Designing a nanobody against a bacterial MafI family immunity protein

A glutamate near the end of a helix marks this site on a bacterial MafI family immunity protein, offering a binder both a negative charge and backbone to hydrogen bond with. Beside it lies a hydrophobic patch with an acidic rim. The structures described here are computed, and so is every gain, loss or tie; none has been measured.

The target sequence: MLKNSNIRLVKVIIDLAIFLEFTSEELLNPDSAIETMEQMAAELQLLNDDEKQEVIKLFQDLSDNYTGEAYDYVKGLPEFLGLI

The starting nanobody, a 125-residue VHH: QVQLVESGGGSVQAGGSLRLSCAASGSISGIRAMGWFRQAPGKEREGVAALKTSDGSTYYANSVKGRFTVSLDNAKNTVYLQMNSLKPEDTALYYCAAGYFFRGALEHDSPYQYWGQGTQVTVSA

Predicted structure:
Amino acid sequence: MLKNSNIRLVKVIIDLAIFLEFTSEELLNPDSAIETMEQMAAELQLLNDDEKQEVIKLFQDLSDNYTGEAYDYVKGLPEFLGLI
Amino acid sequence: QVQLVESGGGSVQAGGSLRLSCAASGSISGIRAMGWFRQAPGKEREGVAALKTSDGSTYYANSVKGRFTVSLDNAKNTVYLQMNSLKPEDTALYYCAAGYFFRGALEHDSPYQYWGQGTQVTVSA
């Protein structure tokens, strides 16, 4: 997989993670949201150490594209997802 | 990178009050959930209260609604649990927790990446 592909894929992961936390509880069951995040974390934790470091950097670089509450949330995603 | 220290536990008679504190230190930027859990002898650990850090919204287990209040002092990075009208069934080891995801934070452990060591609350009849 090319490095540019990784940037696009991490952006998708971030935007889905934002959807799971910020979508109203009327539209998205909270239990389903946390379960989905757990599944995402489990898959990402299968990366080897070098791959994890590359993905962590992409999370950090891409976080600058977000503002306010979303920025703070995205900055914490590597810890939540178990990459750190 | 986040450390949580609980205090304020102790023994009290039924009908009494206690205030638990949870001081957070370290890299707290991005924490979205602060919660209180408890574990009584012979029982599973259960969620008691949760606070969403972004807007201060609070959520409570049915067993403590109207008696317990969770709050956050942003200046001190300290979460409190005010426990009023205590009952013997509130006797438990109380844990403070912090995490980066709020959805499911009242009932589930997985939103929380950091946990305190716990503080004992004993309520005598």

Numbering runs sequentially along each chain and follows no antibody scheme. The glutamate is the target's E21. The binder meets it with R32 in CDR1 and with CDR3, which also covers the target's I34, M37 and F80. Each candidate is compared with the best design so far, the parent sequence.

The first candidate is R103K, in CDR3. The arginine lies against the target's E21, E25, P30 and A33 and hydrogen bonds to the backbone of E21 and T23. The modelled interaction gets stronger, and the change is kept. Lysine makes the same contacts, so they do not explain the gain.

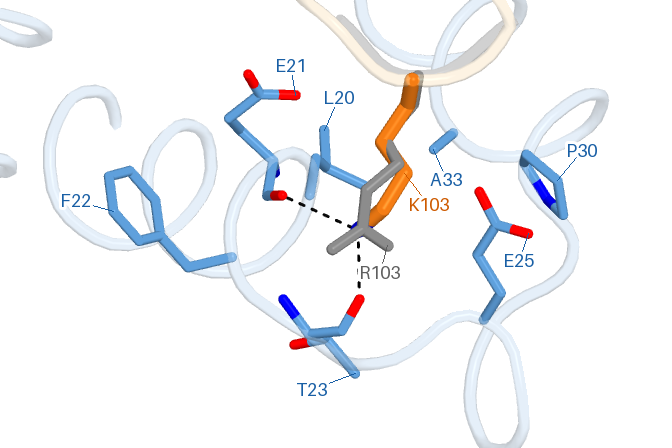
R103K beside the target's E21, T23, E25, P30 and A33, with the old side chain gray, the new one orange and target residues blue. Here and below, any dashes link polar atoms that lie close in one sampled model; some don't hold up in repeat predictions, and the text doesn't count them.

Next door is F102I. The phenylalanine's only contact is a backbone hydrogen bond to the target's E21. This candidate comes out behind in the prediction and is set aside. Isoleucine keeps the bond and even adds packing on E21, leaving the loss without an obvious cause.

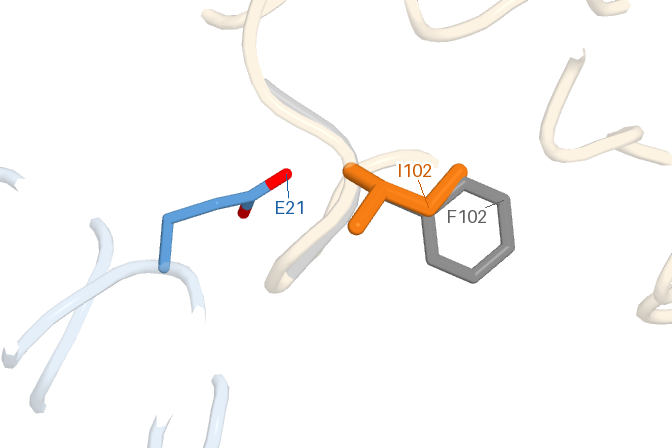
F102I beside the target's E21.

G30K puts a long, positive side chain in CDR1, where glycine just grazes the target's D72. It is predicted to bind more weakly and is dropped. The lysine bonds to the backbone of the target's K75 and rests on G76 and F80, while binder K52 gains a salt bridge to E69. But binder Y100 loses G76, and F101 loses L20 and E21, so the lysine may be displacing CDR3.

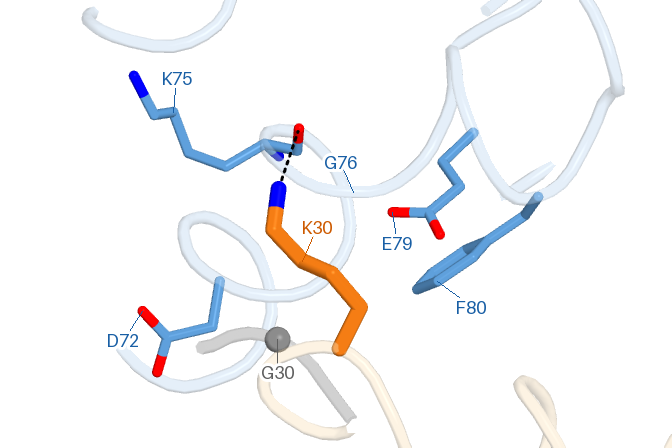
G30K with the target's D72, K75, G76 and F80.

S110P replaces a CDR3 serine that packs against the target's I34 and E38 and hydrogen bonds to E38. The change is predicted to be very harmful, so serine stays. No reliable binding arrangement emerges. Proline removes the hydroxyl and restricts the backbone, and either could matter.

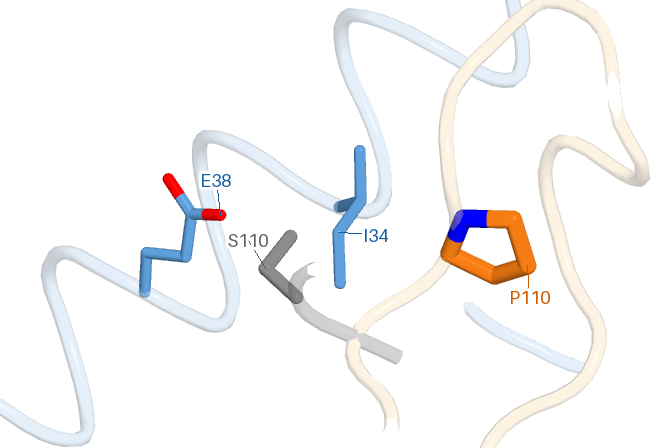
S110P laid onto the parent's pose, near the target's I34 and E38.

At the end of CDR3, Y114E exchanges a tyrosine that hydrogen bonds to the target's E79. The modelled interaction gets weaker, and tyrosine is retained. The glutamate finds no lasting contact, and binder F101 and K103 lose some of theirs. An acid is probably a poor replacement for a hydrogen bond donor facing another acid.

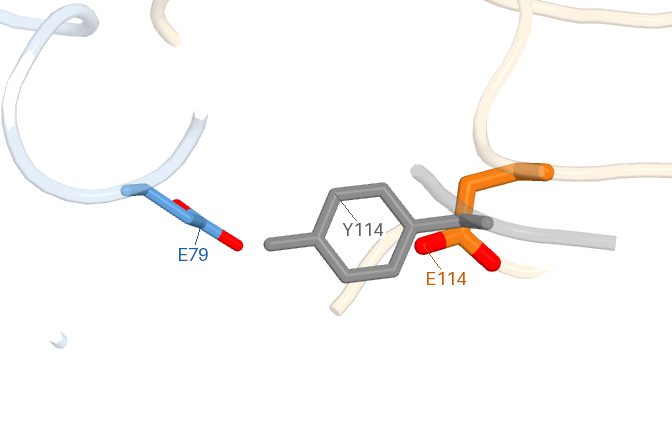
Y114E near the target's E79.

P111Y alters the CDR3 proline that sits on the target's I34. It falls far behind in the prediction and is discarded. The complex cannot be modelled with confidence; perhaps the ring is too large, or the loop needs proline's constraint.

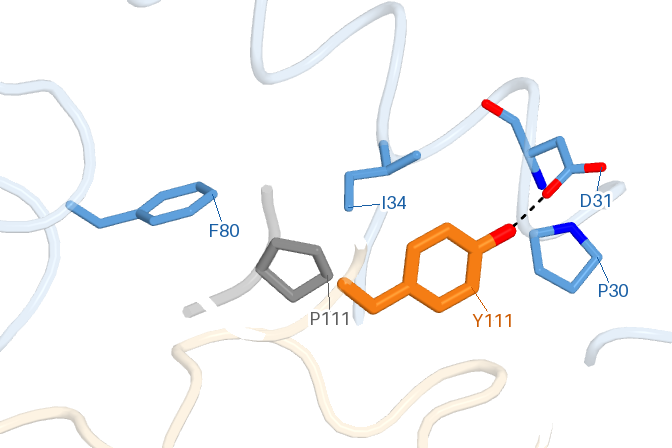
P111Y with the target's P30, D31, I34 and F80.

F101Y adds a hydroxyl to the CDR3 ring lodged among the target's L20, E21, A33, I34, M37, Y73 and F80. Predicted binding is much weaker, and the parent sequence stands. Here too there is no trustworthy pose. This largely hydrophobic hollow may have neither room nor a partner for the hydroxyl.

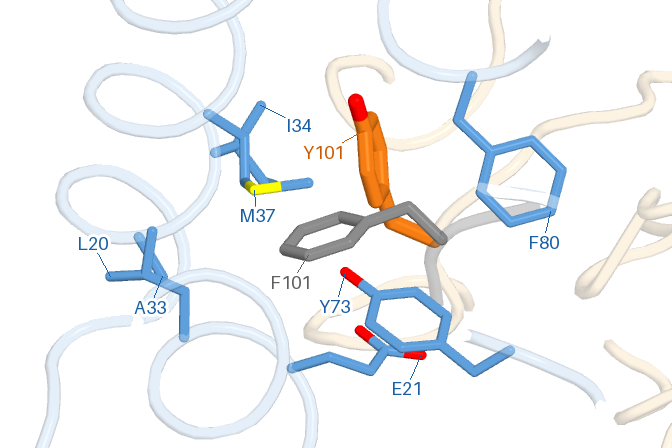
F101Y among the target's L20, E21, A33, I34, M37, Y73 and F80.

S110N returns to the serine that touches the target's I34 and bonds to E38. The change is predicted to be harmful and is not kept. Asparagine preserves those contacts, and binder K52 reaches E69, but Y100 loses G76 and K103 loses a bond to the backbone of E21. The larger side chain may shift the loop.

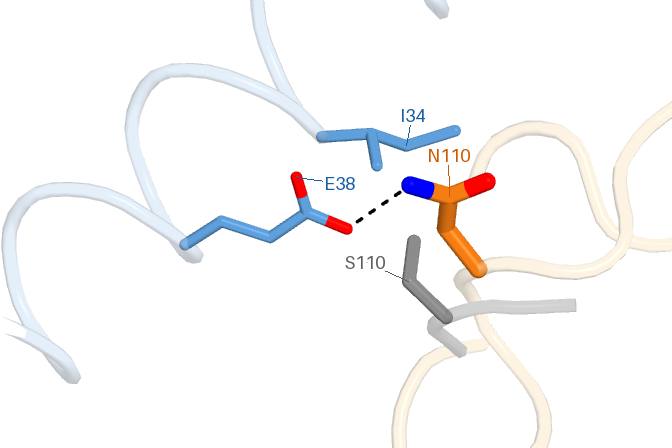
S110N with the target's I34 and E38.

F101V trims the ring that spans the hollow from the target's L20 and E21 to M37 and F80. This candidate is predicted to bind far more tightly and becomes the parent sequence. Valine touches only M37 and F80, and binder Y100 and K103 also give up contacts, so more contact is not the explanation. Possibly the ring was too bulky for CDR3 to settle comfortably, which would also fit the tyrosine result.

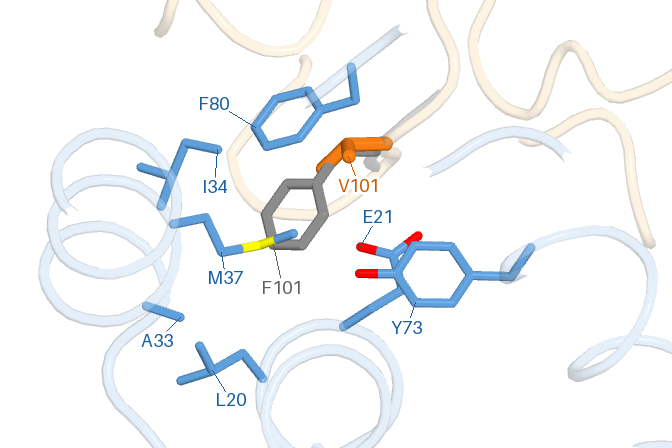
F101V among the target's L20, E21, I34, M37, Y73 and F80.

P111L tries an aliphatic side chain in place of the proline on the target's I34. The modelled interaction gets much weaker, so proline remains. Leucine reaches both I34 and F80, and there are gains elsewhere, but binder S110 no longer packs on E38. Extra hydrophobic contact apparently cannot make up for a disturbed loop.

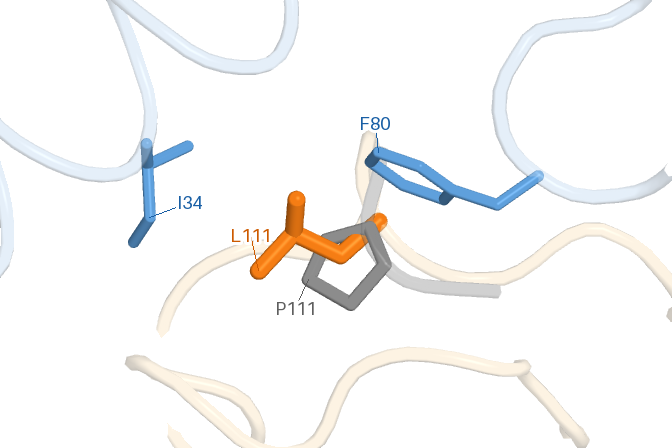
P111L with the target's I34 and F80.

V101I slightly lengthens the side chain resting on the target's M37 and F80. It is predicted to be harmless but no help, and valine stays. Isoleucine additionally touches Y73. The hollow seems to accept either branched aliphatic residue.

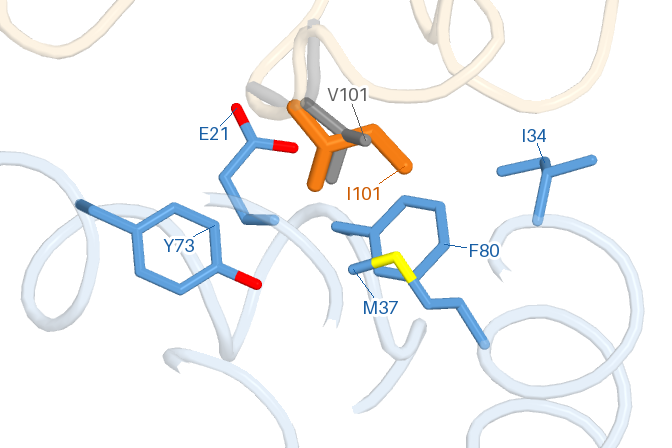
V101I with the target's M37, Y73 and F80.

F102I is now tried with valine at binder position 101, the phenylalanine again making just its backbone bond to the target's E21. This time it comes out ahead in the prediction and joins the parent sequence. The bond persists. Binder K52 gains a salt bridge to E69, R32 trades packing on E69 for D72, and K103 reaches L20. The two backgrounds differ only at 101, so the effect appears to depend on that neighbour, perhaps through how the loop sits.

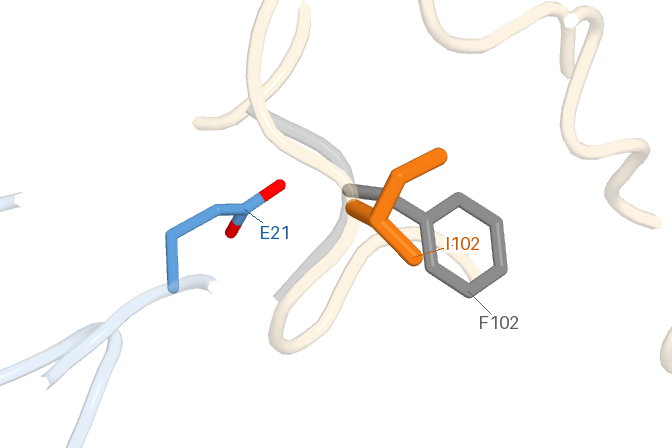
F102I beside the target's E21, in the V101 background.

P111Y is also retested in the updated loop, where proline still contacts the target's I34. Again it is predicted to be very harmful and is rejected. No dependable pose is found, suggesting that the smaller residues at 101 and 102 have not relieved the problem.

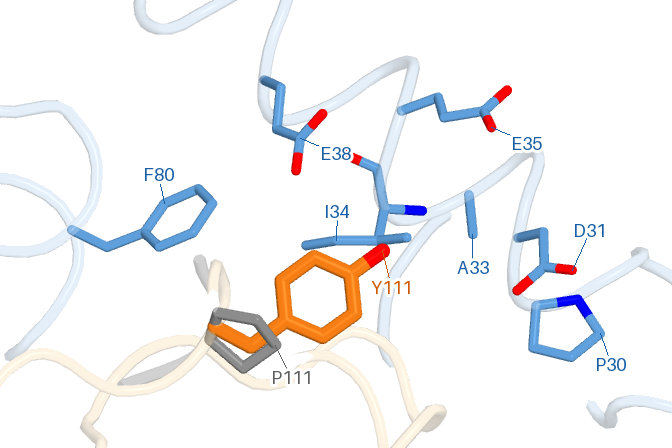
P111Y laid onto the parent's pose, near the target's D31, I34, E38 and F80.

I102K brings a positive charge to the residue whose backbone bonds to the target's E21. The candidate is predicted to bind much more weakly, and isoleucine stays. Despite the nearby acid, no convincing complex forms in the model. A hydrophobic side chain may be needed to support the loop itself.

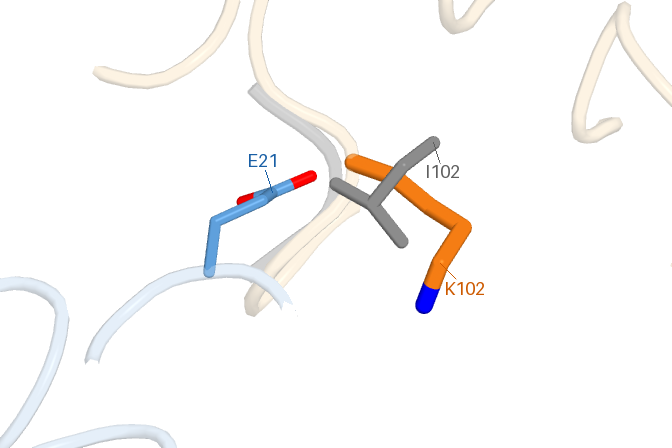
I102K beside the target's E21.

P111F offers a ring without a hydroxyl where proline meets the target's I34. It ends up far behind in the prediction and is dropped. Phenylalanine spreads over I34, M37, E38 and F80, while binder V101 loses M37 and K103 loses its packing on L20. The ring may compete with V101 for the same surface.

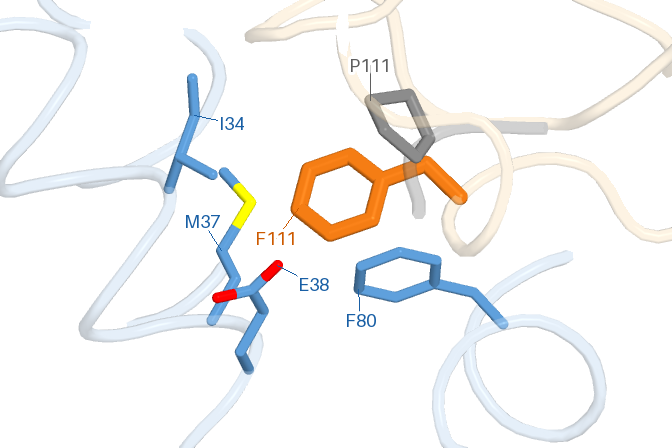
P111F with the target's I34, M37, E38 and F80.

P111Q tests a flexible, polar residue at the same contact with the target's I34. Modelled binding weakens sharply, and the parent sequence is unchanged. Glutamine touches I34 and F80, but binder R32, S54 and Y100 lose contacts with D72, E69 and E79, respectively. Aromatic, aliphatic and polar replacements all do badly, pointing to proline's compactness or its backbone constraint; all are larger, so the two cannot be separated.

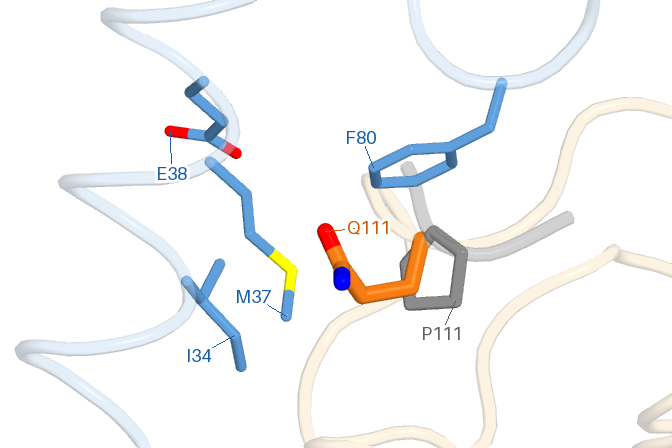
P111Q with the target's I34, M37, E38 and F80.

K103S shortens a lysine that lies along the target's L20, E21, P30, A33 and M37 and bonds to E21 and the backbone of T23. The predicted interaction is about the same, and lysine is retained. Serine gives up the packing and the T23 bond, but keeps the backbone bond to E21 and adds a side-chain bond to it. That may compensate, and positive charge seems dispensable here.

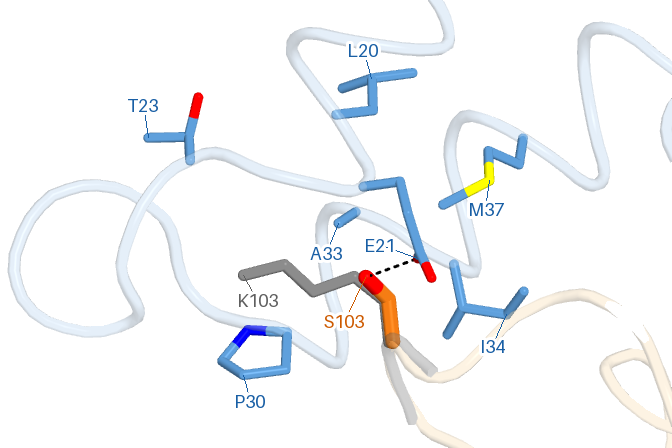
K103S with the target's L20, E21, T23, P30, A33 and M37.

G104S adds a small side chain to a CDR3 glycine that only brushes the target's P30 and I34. The change is predicted to be strongly harmful, so glycine stays. Serine bonds to D31 and the backbone of P30 and packs on I34, while binder K103 loses L20. The new bonds probably cost the loop a close approach or a conformation that glycine allows.

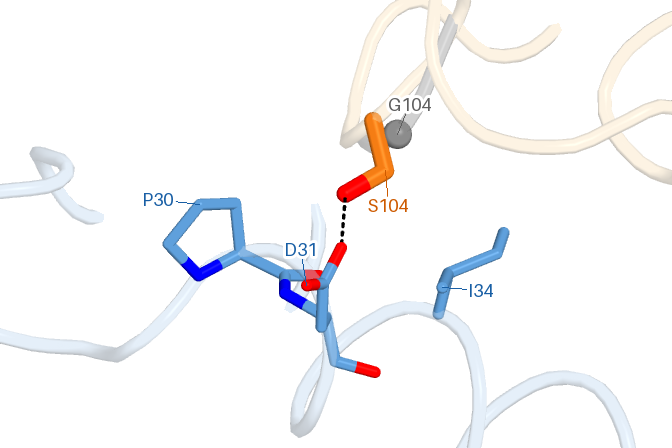
G104S with the target's P30, D31 and I34.

H108S replaces a CDR3 histidine that hydrogen bonds to the target's D31 and leans on I34. The modelled interaction gets weaker, and histidine is kept. Serine makes only glancing contact with E38 and is likely too short to do either job.

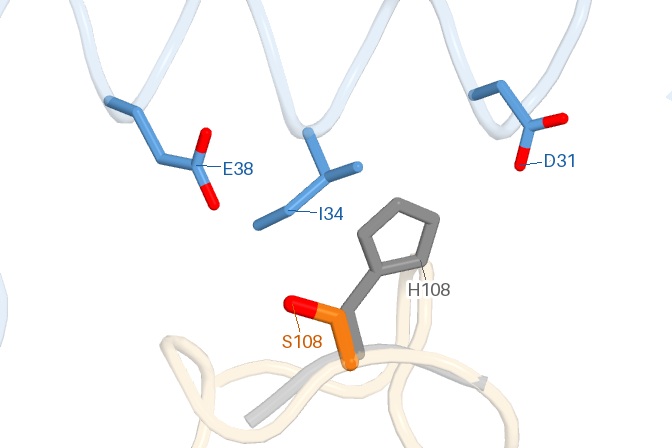
H108S with the target's D31, I34 and E38.

The best design overall is F101V/F102I/R103K. It has a confidently modelled interface and is predicted to bind far more tightly than the starting nanobody.

Its sequence: QVQLVESGGGSVQAGGSLRLSCAASGSISGIRAMGWFRQAPGKEREGVAALKTSDGSTYYANSVKGRFTVSLDNAKNTVYLQMNSLKPEDTALYYCAAGYVIKGALEHDSPYQYWGQGTQVTVSA

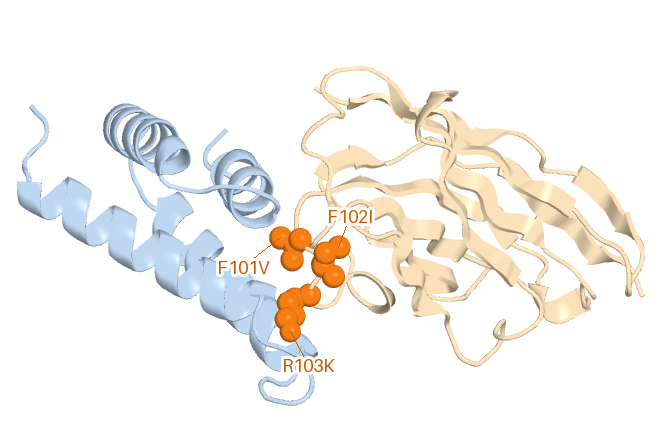
The final complex, with the target pale blue, the binder pale orange and the side chains changed by F101V/F102I/R103K as orange spheres.

For this target, the predictions favor a compact CDR3 with valine or isoleucine at 101 against the target's M37 and F80. Binder positions 102 and 103 hold the target's E21 through backbone hydrogen bonds. Isoleucine suits 102 when valine precedes it; at 103, lysine does better than arginine, and serine later matches lysine. Around the acidic rim, the preferred model pairs binder H108 with D31, S110 with E38 and Y114 with E79. Binder R32, K52, S54, Y100 and Q113 also meet target acids, though they were never varied.

The predictions also favor keeping the binder's G30, G104 and P111, with the proline on the target's I34. They argue against aromatics at 101, lysine at 102, proline or asparagine at 110, larger residues at 111 and glutamate at 114. Added contacts often accompany weaker predicted binding here, so the fit of the whole loop appears to matter more than how much any one side chain touches.